Student: The target is a DUF559 domain-containing protein from Deinococcus, possibly just one domain of it, and the binder is a nanobody.

Target sequence: MTPEEALLWRHLRGKKLGVSFRRQEPMGRYVADFVCYEQSLVIELDGSQHLNSEADRQRDADMAEHGFETLRFWNHEIRNNLSGVLERIQQTLEARGEL

Starting nanobody: QWQLVESGGGLVQAGGSLRLSCTASGFTVSSVNMGWYRQTAGNEREWVALILRGGITVYADSVKGRFTISRDNAKNTVYLQMNSLKPEDTAVYYCTATQLSSDGGRLNRYWGQGTPVTVSS

Folding the sequences together gives this model.
């Protein structure tokens, strides 16, 4: 688990945003960095050396076939704008949490 | 239109087993994510188990190894097999159907009426 994943996890664990997340969760042939099953949301963190956008599209398409949307963040966003990352996650969850 | 009807709840002794059923109408259970939640008095609904439309099953940590979710597409029915029941499993169990909207962003969730389960010590 990368330092950025560990940092984000500290804010996701224990239902701190009102829903449960799991980390390093197998979903079919992929392992998701974070997933919220309650709100059908996958979160992926990418390093600055991440170069394969076609693999990302296929991964996101496979998750969408399971009914999940993927939010992607760069590791530098986690380090340098964690509050913005959390705000975007929270807004996404709020849009889905209304029943 | 979309309807979910749970059945199979009741009173059972600790250590016992119970199978809940959820029959859907208005949609095919394999086309959406199906799941079970439970609710105890004075608390929010707690996620229990999920079966994704592709067949992947996922469980809350509190029930993993004891509960099994399954799907019978021919009967348009989802089951929750509950083994090794504990008094803490006492709750009203709700079947759900969940679909991410094609427009993105919005999650449509449908609930059954619930089936009560009581586990006595």
């Amino acid at each position: 688990m990368t330092p950025e994943e560990a940092l984000l996890w500290r804010h996701l664990r224990g239902k701190k945003l009102g829903v449960s997340f799991r980390r390093q969760e197998p979903m079919g042939r992929y392992v998701a960095d974070f997933v919220c099953y309650e709100q059908s949301l996958v979160i992926e963190l990418d390093g600055s050396q991440h170069l394969n956008s076609e693999a990302d599209r296929q991964r996101d398409a496979d998750m969408a076939e399971h009914g999940f949307e993927t939010l992607r963040f760069w590791n530098h966003e986690i380090r340098n704008n964690l509050s913005g990352v959390l705000e975007r996650i929270q807004q996404t969850l709020e849009a889905r949490g209304e029943l | 239109q979309w309807q979910l009807v749970e059945s199979g709840g009741g009173l059972v002794q600790a250590g016992g087993s119970l199978r809940l059923s959820c029959t859907a109408s208005g949609f095919t259970v394999s086309s959406v994510n199906m799941g079970w939640y439970r609710q105890t008095a004075g608390n929010e609904r707690e996620w229990v188990a999920l079966i994704l439309r592709g067949g992947i099953t996922v469980y809350a940590d509190s029930v993993k190894g004891r509960f099994t979710i399954s799907r019978d597409n021919a009967k348009n029915t989802v089951y929750l097999q509950m083994n090794s029941l504990k008094p803490e499993d006492t709750a009203v169990y709700y079947c759900t159907a969940t679909q991410l909207s094609s427009d993105g962003g919005r999650l449509n969730r449908y609930w059954g009426q619930g089936t009560p389960v009581t586990v006595s010590s």

Where is the site?

Tutor: It spans target strand residues such as R22 and S40, loop residues Y37 to Q39, F68 and L99, and helical residues around H66 and R96. All structures here are computed, and every verdict on binding comes from a prediction, not a measurement. Numbering is sequential along each chain, with no antibody scheme.

Student: The starting nanobody has no reliable pose, so R109 in its CDR3 loop has no assignable contacts. What does R109S do?

Tutor: It ranks worse. The pose stays uncertain, so contacts cannot explain why. The start remains the parent, meaning the best design so far.

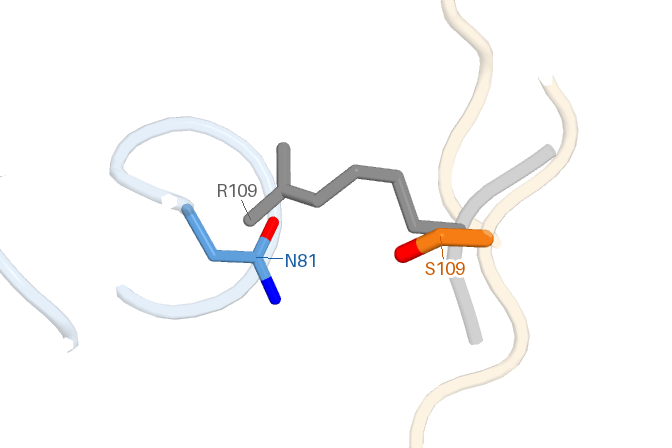
R109S near target N81, with the old binder laid onto the new pose; old side chains are gray, new ones orange and target residues blue. Only one of the repeated predictions is pictured each time, with dashes for its possible hydrogen bonds; the text follows the consensus of the predictions, so the two can differ.

Student: And R53D, in CDR2, again with no contacts to go on?

Tutor: This design ranks better and becomes the parent. A pose emerges in which D53 hydrogen-bonds to target H66. A short hydrogen-bond acceptor probably suits that histidine better than a long, positive arginine.

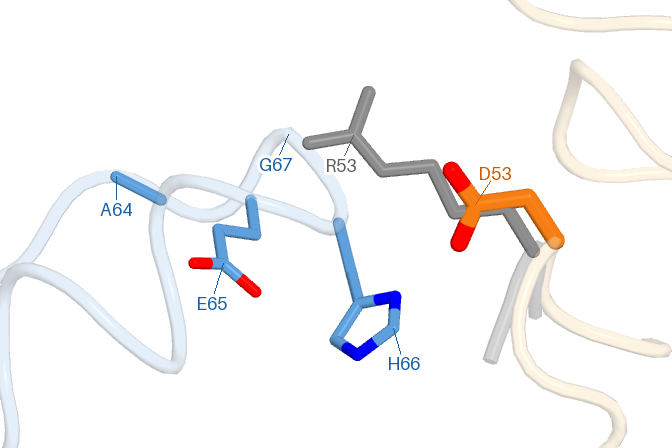
R53D with target A64, E65, H66 and G67.

Student: What about L107R+R109I? In CDR3, L107 rests against target Q39 and R96 and pairs backbones with R96. R109 hydrogen-bonds to target Q39 and the E38 backbone, and touches L99.

Tutor: The pair ranks far worse, leaving no dependable pose. Charging a packed leucine or removing arginine's hydrogen-bond donors could each be responsible.

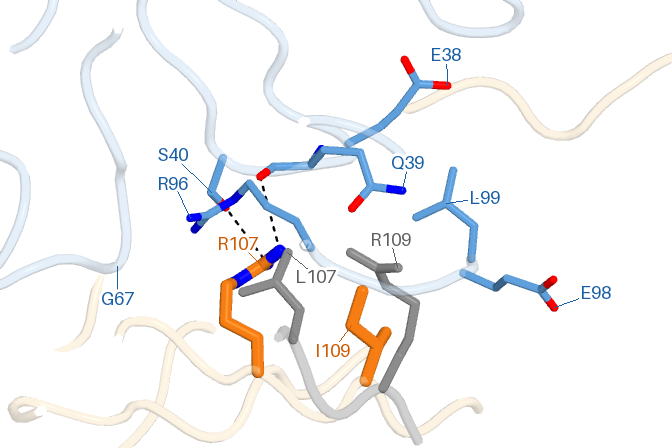
L107R+R109I with target E38, Q39, R96 and L99.

Student: S101T+D103S changes two CDR3 residues that make no lasting contact with the target. How does it fare?

Tutor: It ranks better, and both substitutions are carried forward. Neither new residue makes a lasting contact either, so the interface offers no direct explanation.

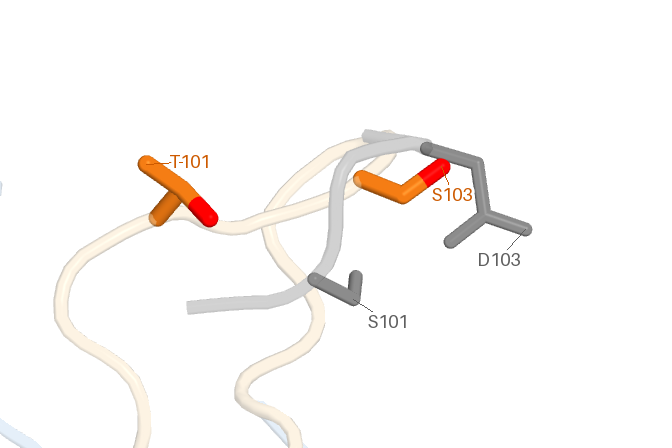
S101T+D103S, with no target residue near enough to draw.

Student: What does L107R+R109I do on this new parent? L107 has the same partners, while R109 hydrogen-bonds to target Q39 and the backbones of E38 and E98.

Tutor: Again it ranks far worse, without a settled pose. The changes earlier in the loop apparently do not make up for what this pair removes.

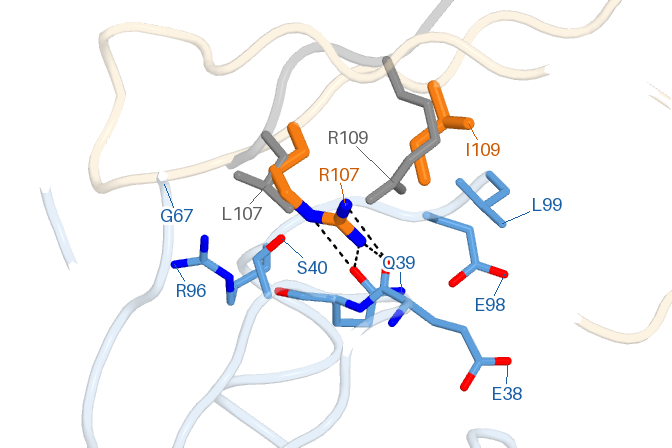
L107R+R109I with target E38, Q39, R96 and E98.

Student: G105 in CDR3 hydrogen-bonds through its backbone to target R96. What happens with G105A?

Tutor: One added methyl group makes the design rank far worse, and its placement becomes uncertain. Alanine has the same backbone bonding groups, so the likely problem is limited room or a loop shape that needs glycine.

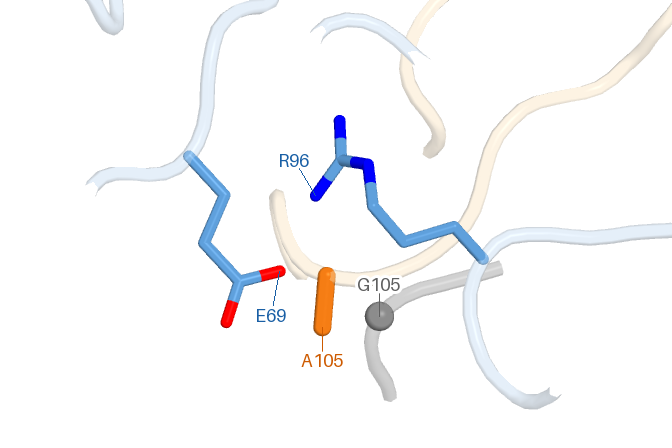
G105A with target E69 and R96.

Student: And G105R+L107R, changing two residues whose backbones bond to target R96?

Tutor: That ranks far worse, with no reliable pose. Two arginines might crowd the loop or repel target R96, but their effects cannot be separated.

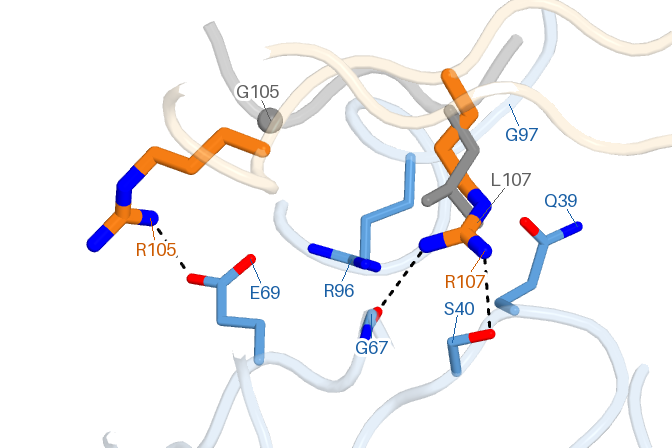
G105R+L107R with target Q39, S40, E69 and R96.

Student: D53 both hydrogen-bonds to target H66 and lies against it. How does D53Y compare?

Tutor: It ranks far worse. The tyrosine only grazes target E65, and the H66 contacts are gone. Its ring is probably too large to put a hydrogen-bonding group where aspartate does.

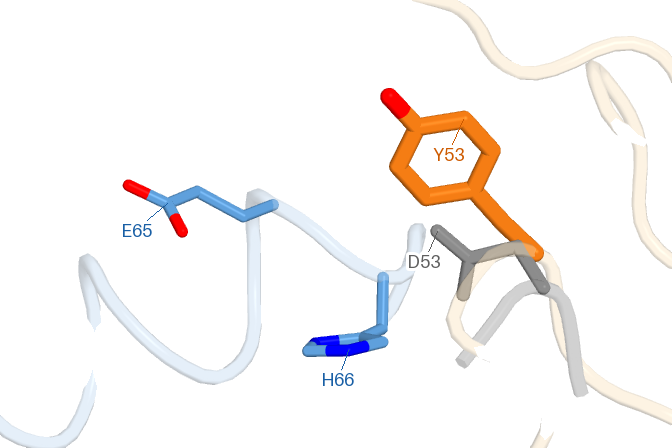
D53Y with target E65 and H66.

Student: G105D puts an acid where glycine's backbone meets target R96. What follows?

Tutor: The design ranks far worse and has no clear pose. An opposite charge near arginine looks attractive, but probably cannot help if the loop has trouble accepting even alanine.

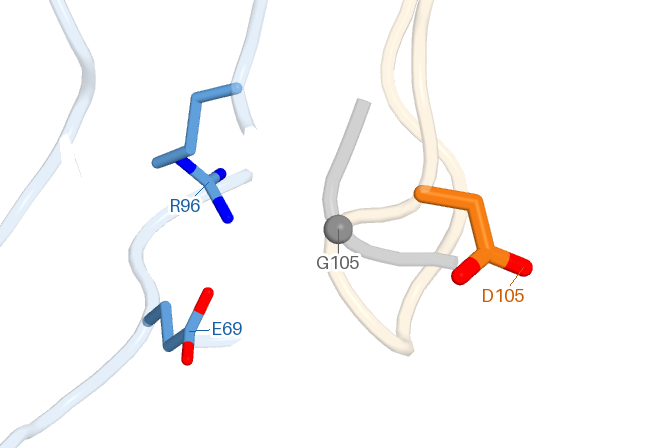
G105D laid onto the parent's pose, with target E69 and R96.

Student: L100 in CDR3 sits against target H66. What about L100D?

Tutor: Far worse is how it ranks, and the pose is no longer trustworthy. Aspartate suits binder position 53 beside the same histidine, but position 100 seems to need nonpolar packing. Burying a charge there would cost favorable interactions with water.

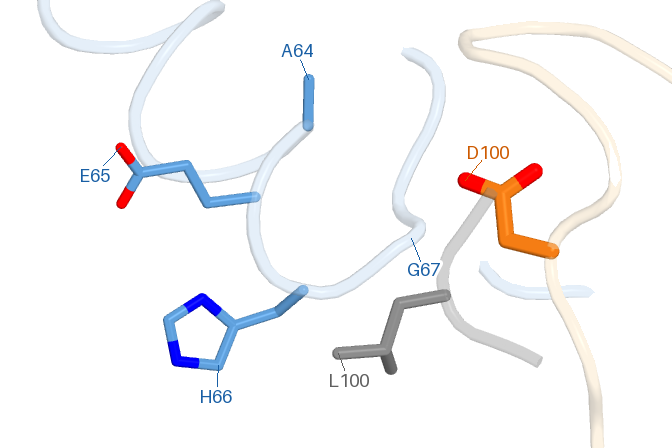
L100D with target A64, E65, H66 and G67.

Student: D53R+R106T alters the aspartate bonded to target H66 and a CDR3 arginine resting on target G97. How does it rank?

Tutor: Far worse, with no dependable pose. Restoring the starting arginine at 53 plausibly undoes the earlier gain, while the share due to R106T is unknown.

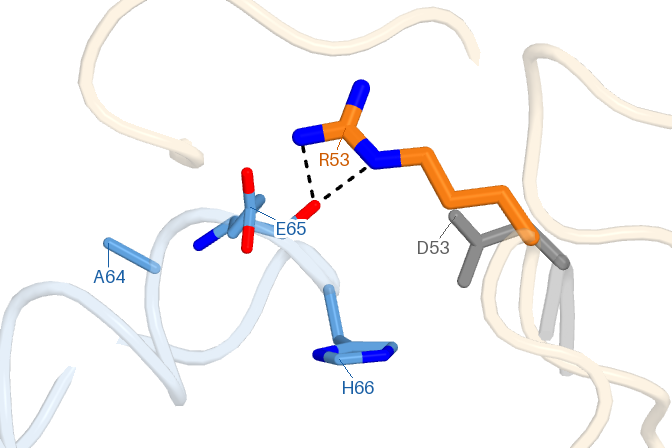
D53R with target A64, E65 and H66.

Student: What of G105W+R109N? The glycine bonds to target R96, and the arginine to target E38, Q39 and E98.

Tutor: This combination ranks far worse and cannot be placed reliably. Tryptophan may not fit the loop, and asparagine may be too short to reach arginine's partners.

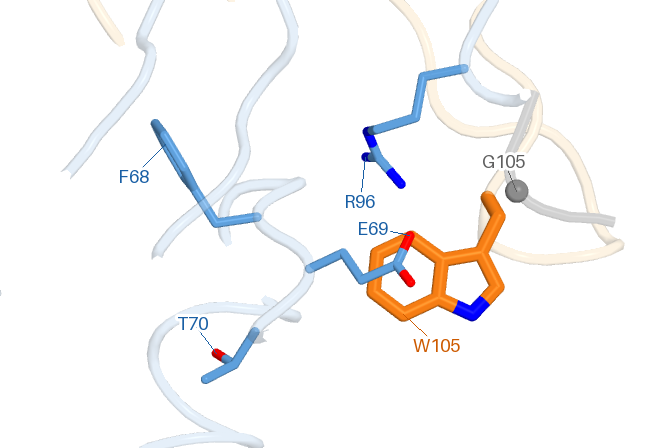
G105W laid onto the parent's pose, with target F68, E69, T70 and R96.

Student: And G105E alone, at that same backbone contact with target R96?

Tutor: It too ranks far worse, with an uncertain pose. Alanine, aspartate and glutamate each do this alone, which suggests that losing glycine matters more than what replaces it.

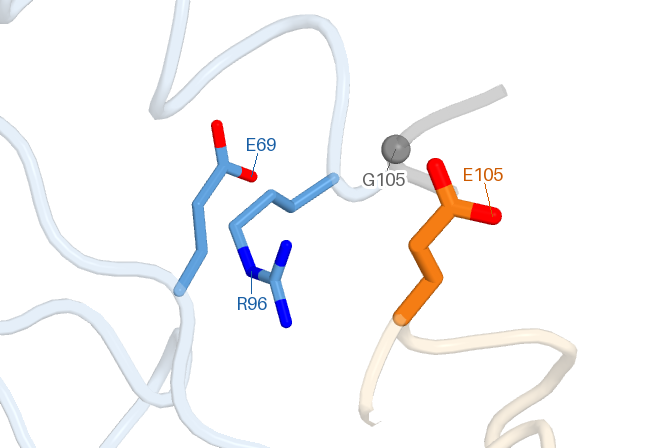
G105E laid onto the parent's pose, with target E69 and R96.

Student: N33 in CDR1 hydrogen-bonds to the backbone of target H66, the residue D53 also holds. What does N33R+D53G do?

Tutor: The result ranks far worse and lacks a settled pose. Glycine removes the acidic side chain, and arginine probably overshoots asparagine's short bond. Either could disrupt the grip on that histidine.

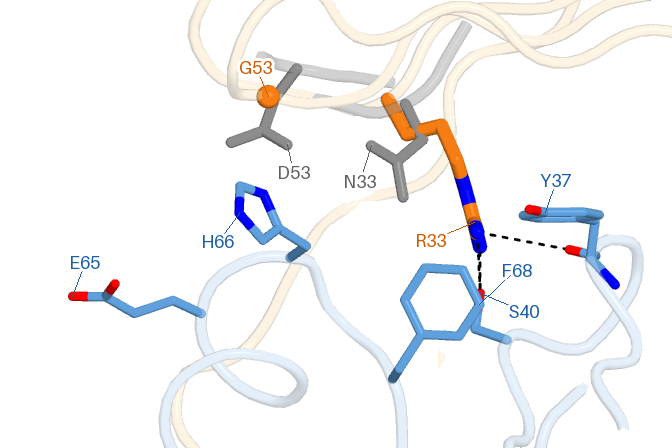
N33R+D53G with target Y37, S40, E65, H66 and F68.

Student: In CDR2, I56 just brushes target G28, and Y59 bonds through its backbone to target R22. What about I56L+Y59E?

Tutor: This ranks better, and both substitutions join the parent. L56 lightly touches target P26, M27 and Y37, while E59 keeps the backbone bond. Leucine may fit that surface better, or glutamate may complement the charge on target R22, though it shows no salt bridge. Neither can be credited alone.

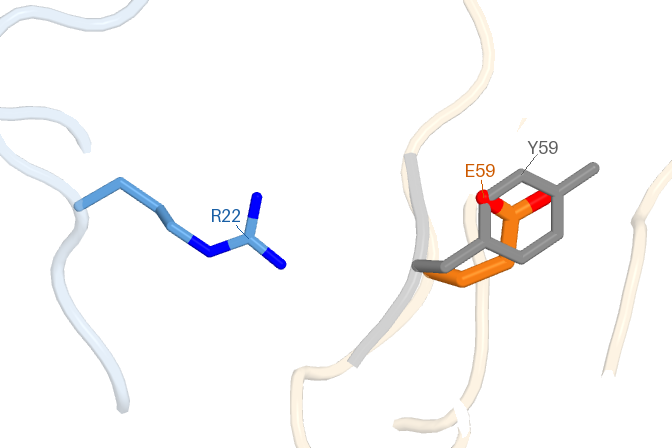
Y59E with target R22.

Student: L107 now nestles against target Q39, S40 and R96, still pairing backbones with R96. How does L107F do?

Tutor: It ranks far worse, and no reliable pose remains. Phenylalanine is also hydrophobic, so size and shape probably matter here: a rigid ring may not fit where branched leucine does.

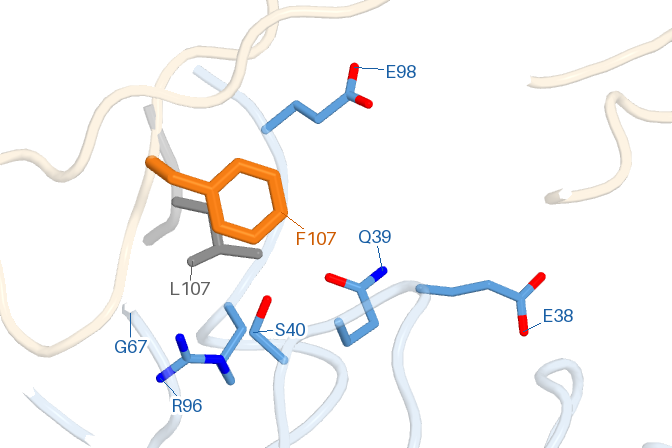
L107F with target Q39, S40 and R96.

Student: V58 in CDR2 leans on target Y37, and R109 bonds to target Q39 and the E38 backbone. What happens with V58I+R109N?

Tutor: Together they rank far worse, leaving the placement in doubt. Isoleucine could crowd the tyrosine, or asparagine could fall short of the hydrogen bonds. No design isolates either substitution.

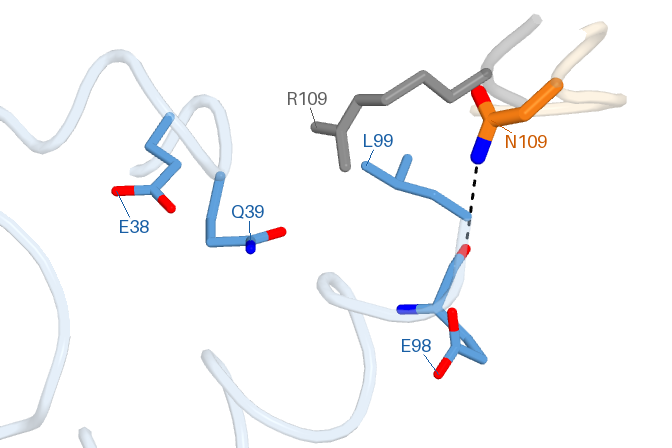
R109N with target E38, Q39, E98 and L99.

Student: N108 in CDR3 has no persistent target contact. And N108E?

Tutor: The design ranks far worse. E108 has no persistent contact either, but others shift. Binder Y37 loses target L99, which R109 now touches; L100 leaves target H66; and R106 loses its backbone bond to target A95. The substitution may reshape the loop, showing how a residue could matter without touching the target.

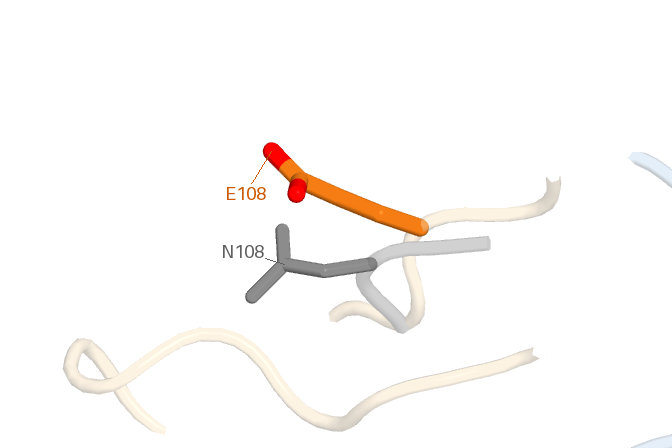
N108E, with no target residue near enough to draw.

Student: What about L100R+R109K? L100 lies against target H66, and R109 bonds to target E38 and Q39.

Tutor: It ranks far worse, with no clear pose. Arginine, like aspartate, may be too polar for position 100. Lysine keeps the charge at 109 but offers a different hydrogen-bond geometry, so it may contribute too.

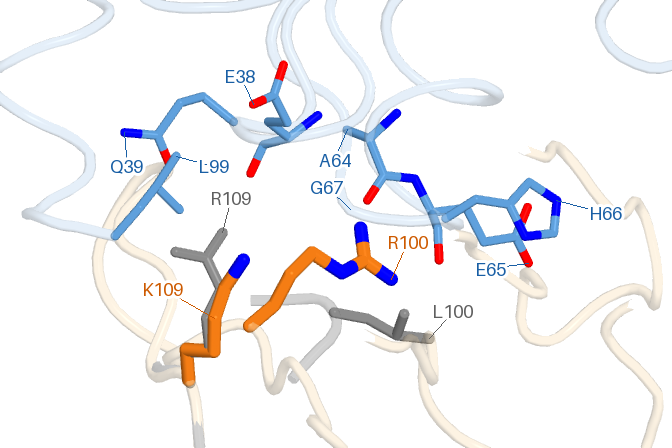
L100R+R109K laid onto the parent's pose, with target E38, Q39, H66 and L99.

Student: Which design is best overall?

Tutor: The one carrying R53D+I56L+Y59E+S101T+D103S. It ranks far better than the start, and its interface is predicted with confidence.

Final sequence: QWQLVESGGGLVQAGGSLRLSCTASGFTVSSVNMGWYRQTAGNEREWVALILDGGLTVEADSVKGRFTISRDNAKNTVYLQMNSLKPEDTAVYYCTATQLTSSGGRLNRYWGQGTPVTVSS

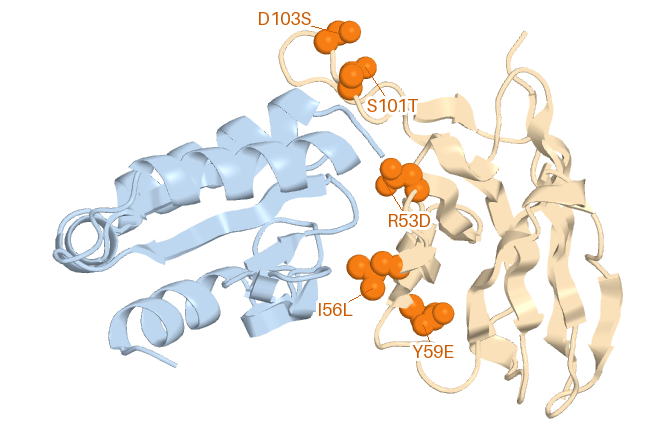
The whole final complex, with the target pale blue, the binder pale orange and side chains that differ from the start as orange spheres.

Student: So what does this target want from a binder?

Tutor: Around target H66, the predictions favor short hydrogen-bonding side chains at binder N33 and D53, with nonpolar L100 alongside. D53 has the clearest support, since it improves the ranking on its own.

Along target A95 and R96, they favor backbone bonds from binder residues 105 to 107, with glycine at 105 and leucine at 107. Binder R109 supplies a long hydrogen-bond donor for target E38 and Q39, though most evidence for it comes from paired substitutions.

Hydrophobic packing extends the modelled interface: binder W47, L50 and V58 meet target Y37, binder L52 meets target F68, and binder Y37 meets target L99. Target R22 forms a salt bridge with binder D61 and bonds to the E59 backbone, with the like charge of binder K64 nearby. No single substitution tests these contacts.

The predictions argue against any side chain at binder position 105, bulk at 53, a ring at 107, charge at 100, glutamate at 108 and shorter replacements for R109.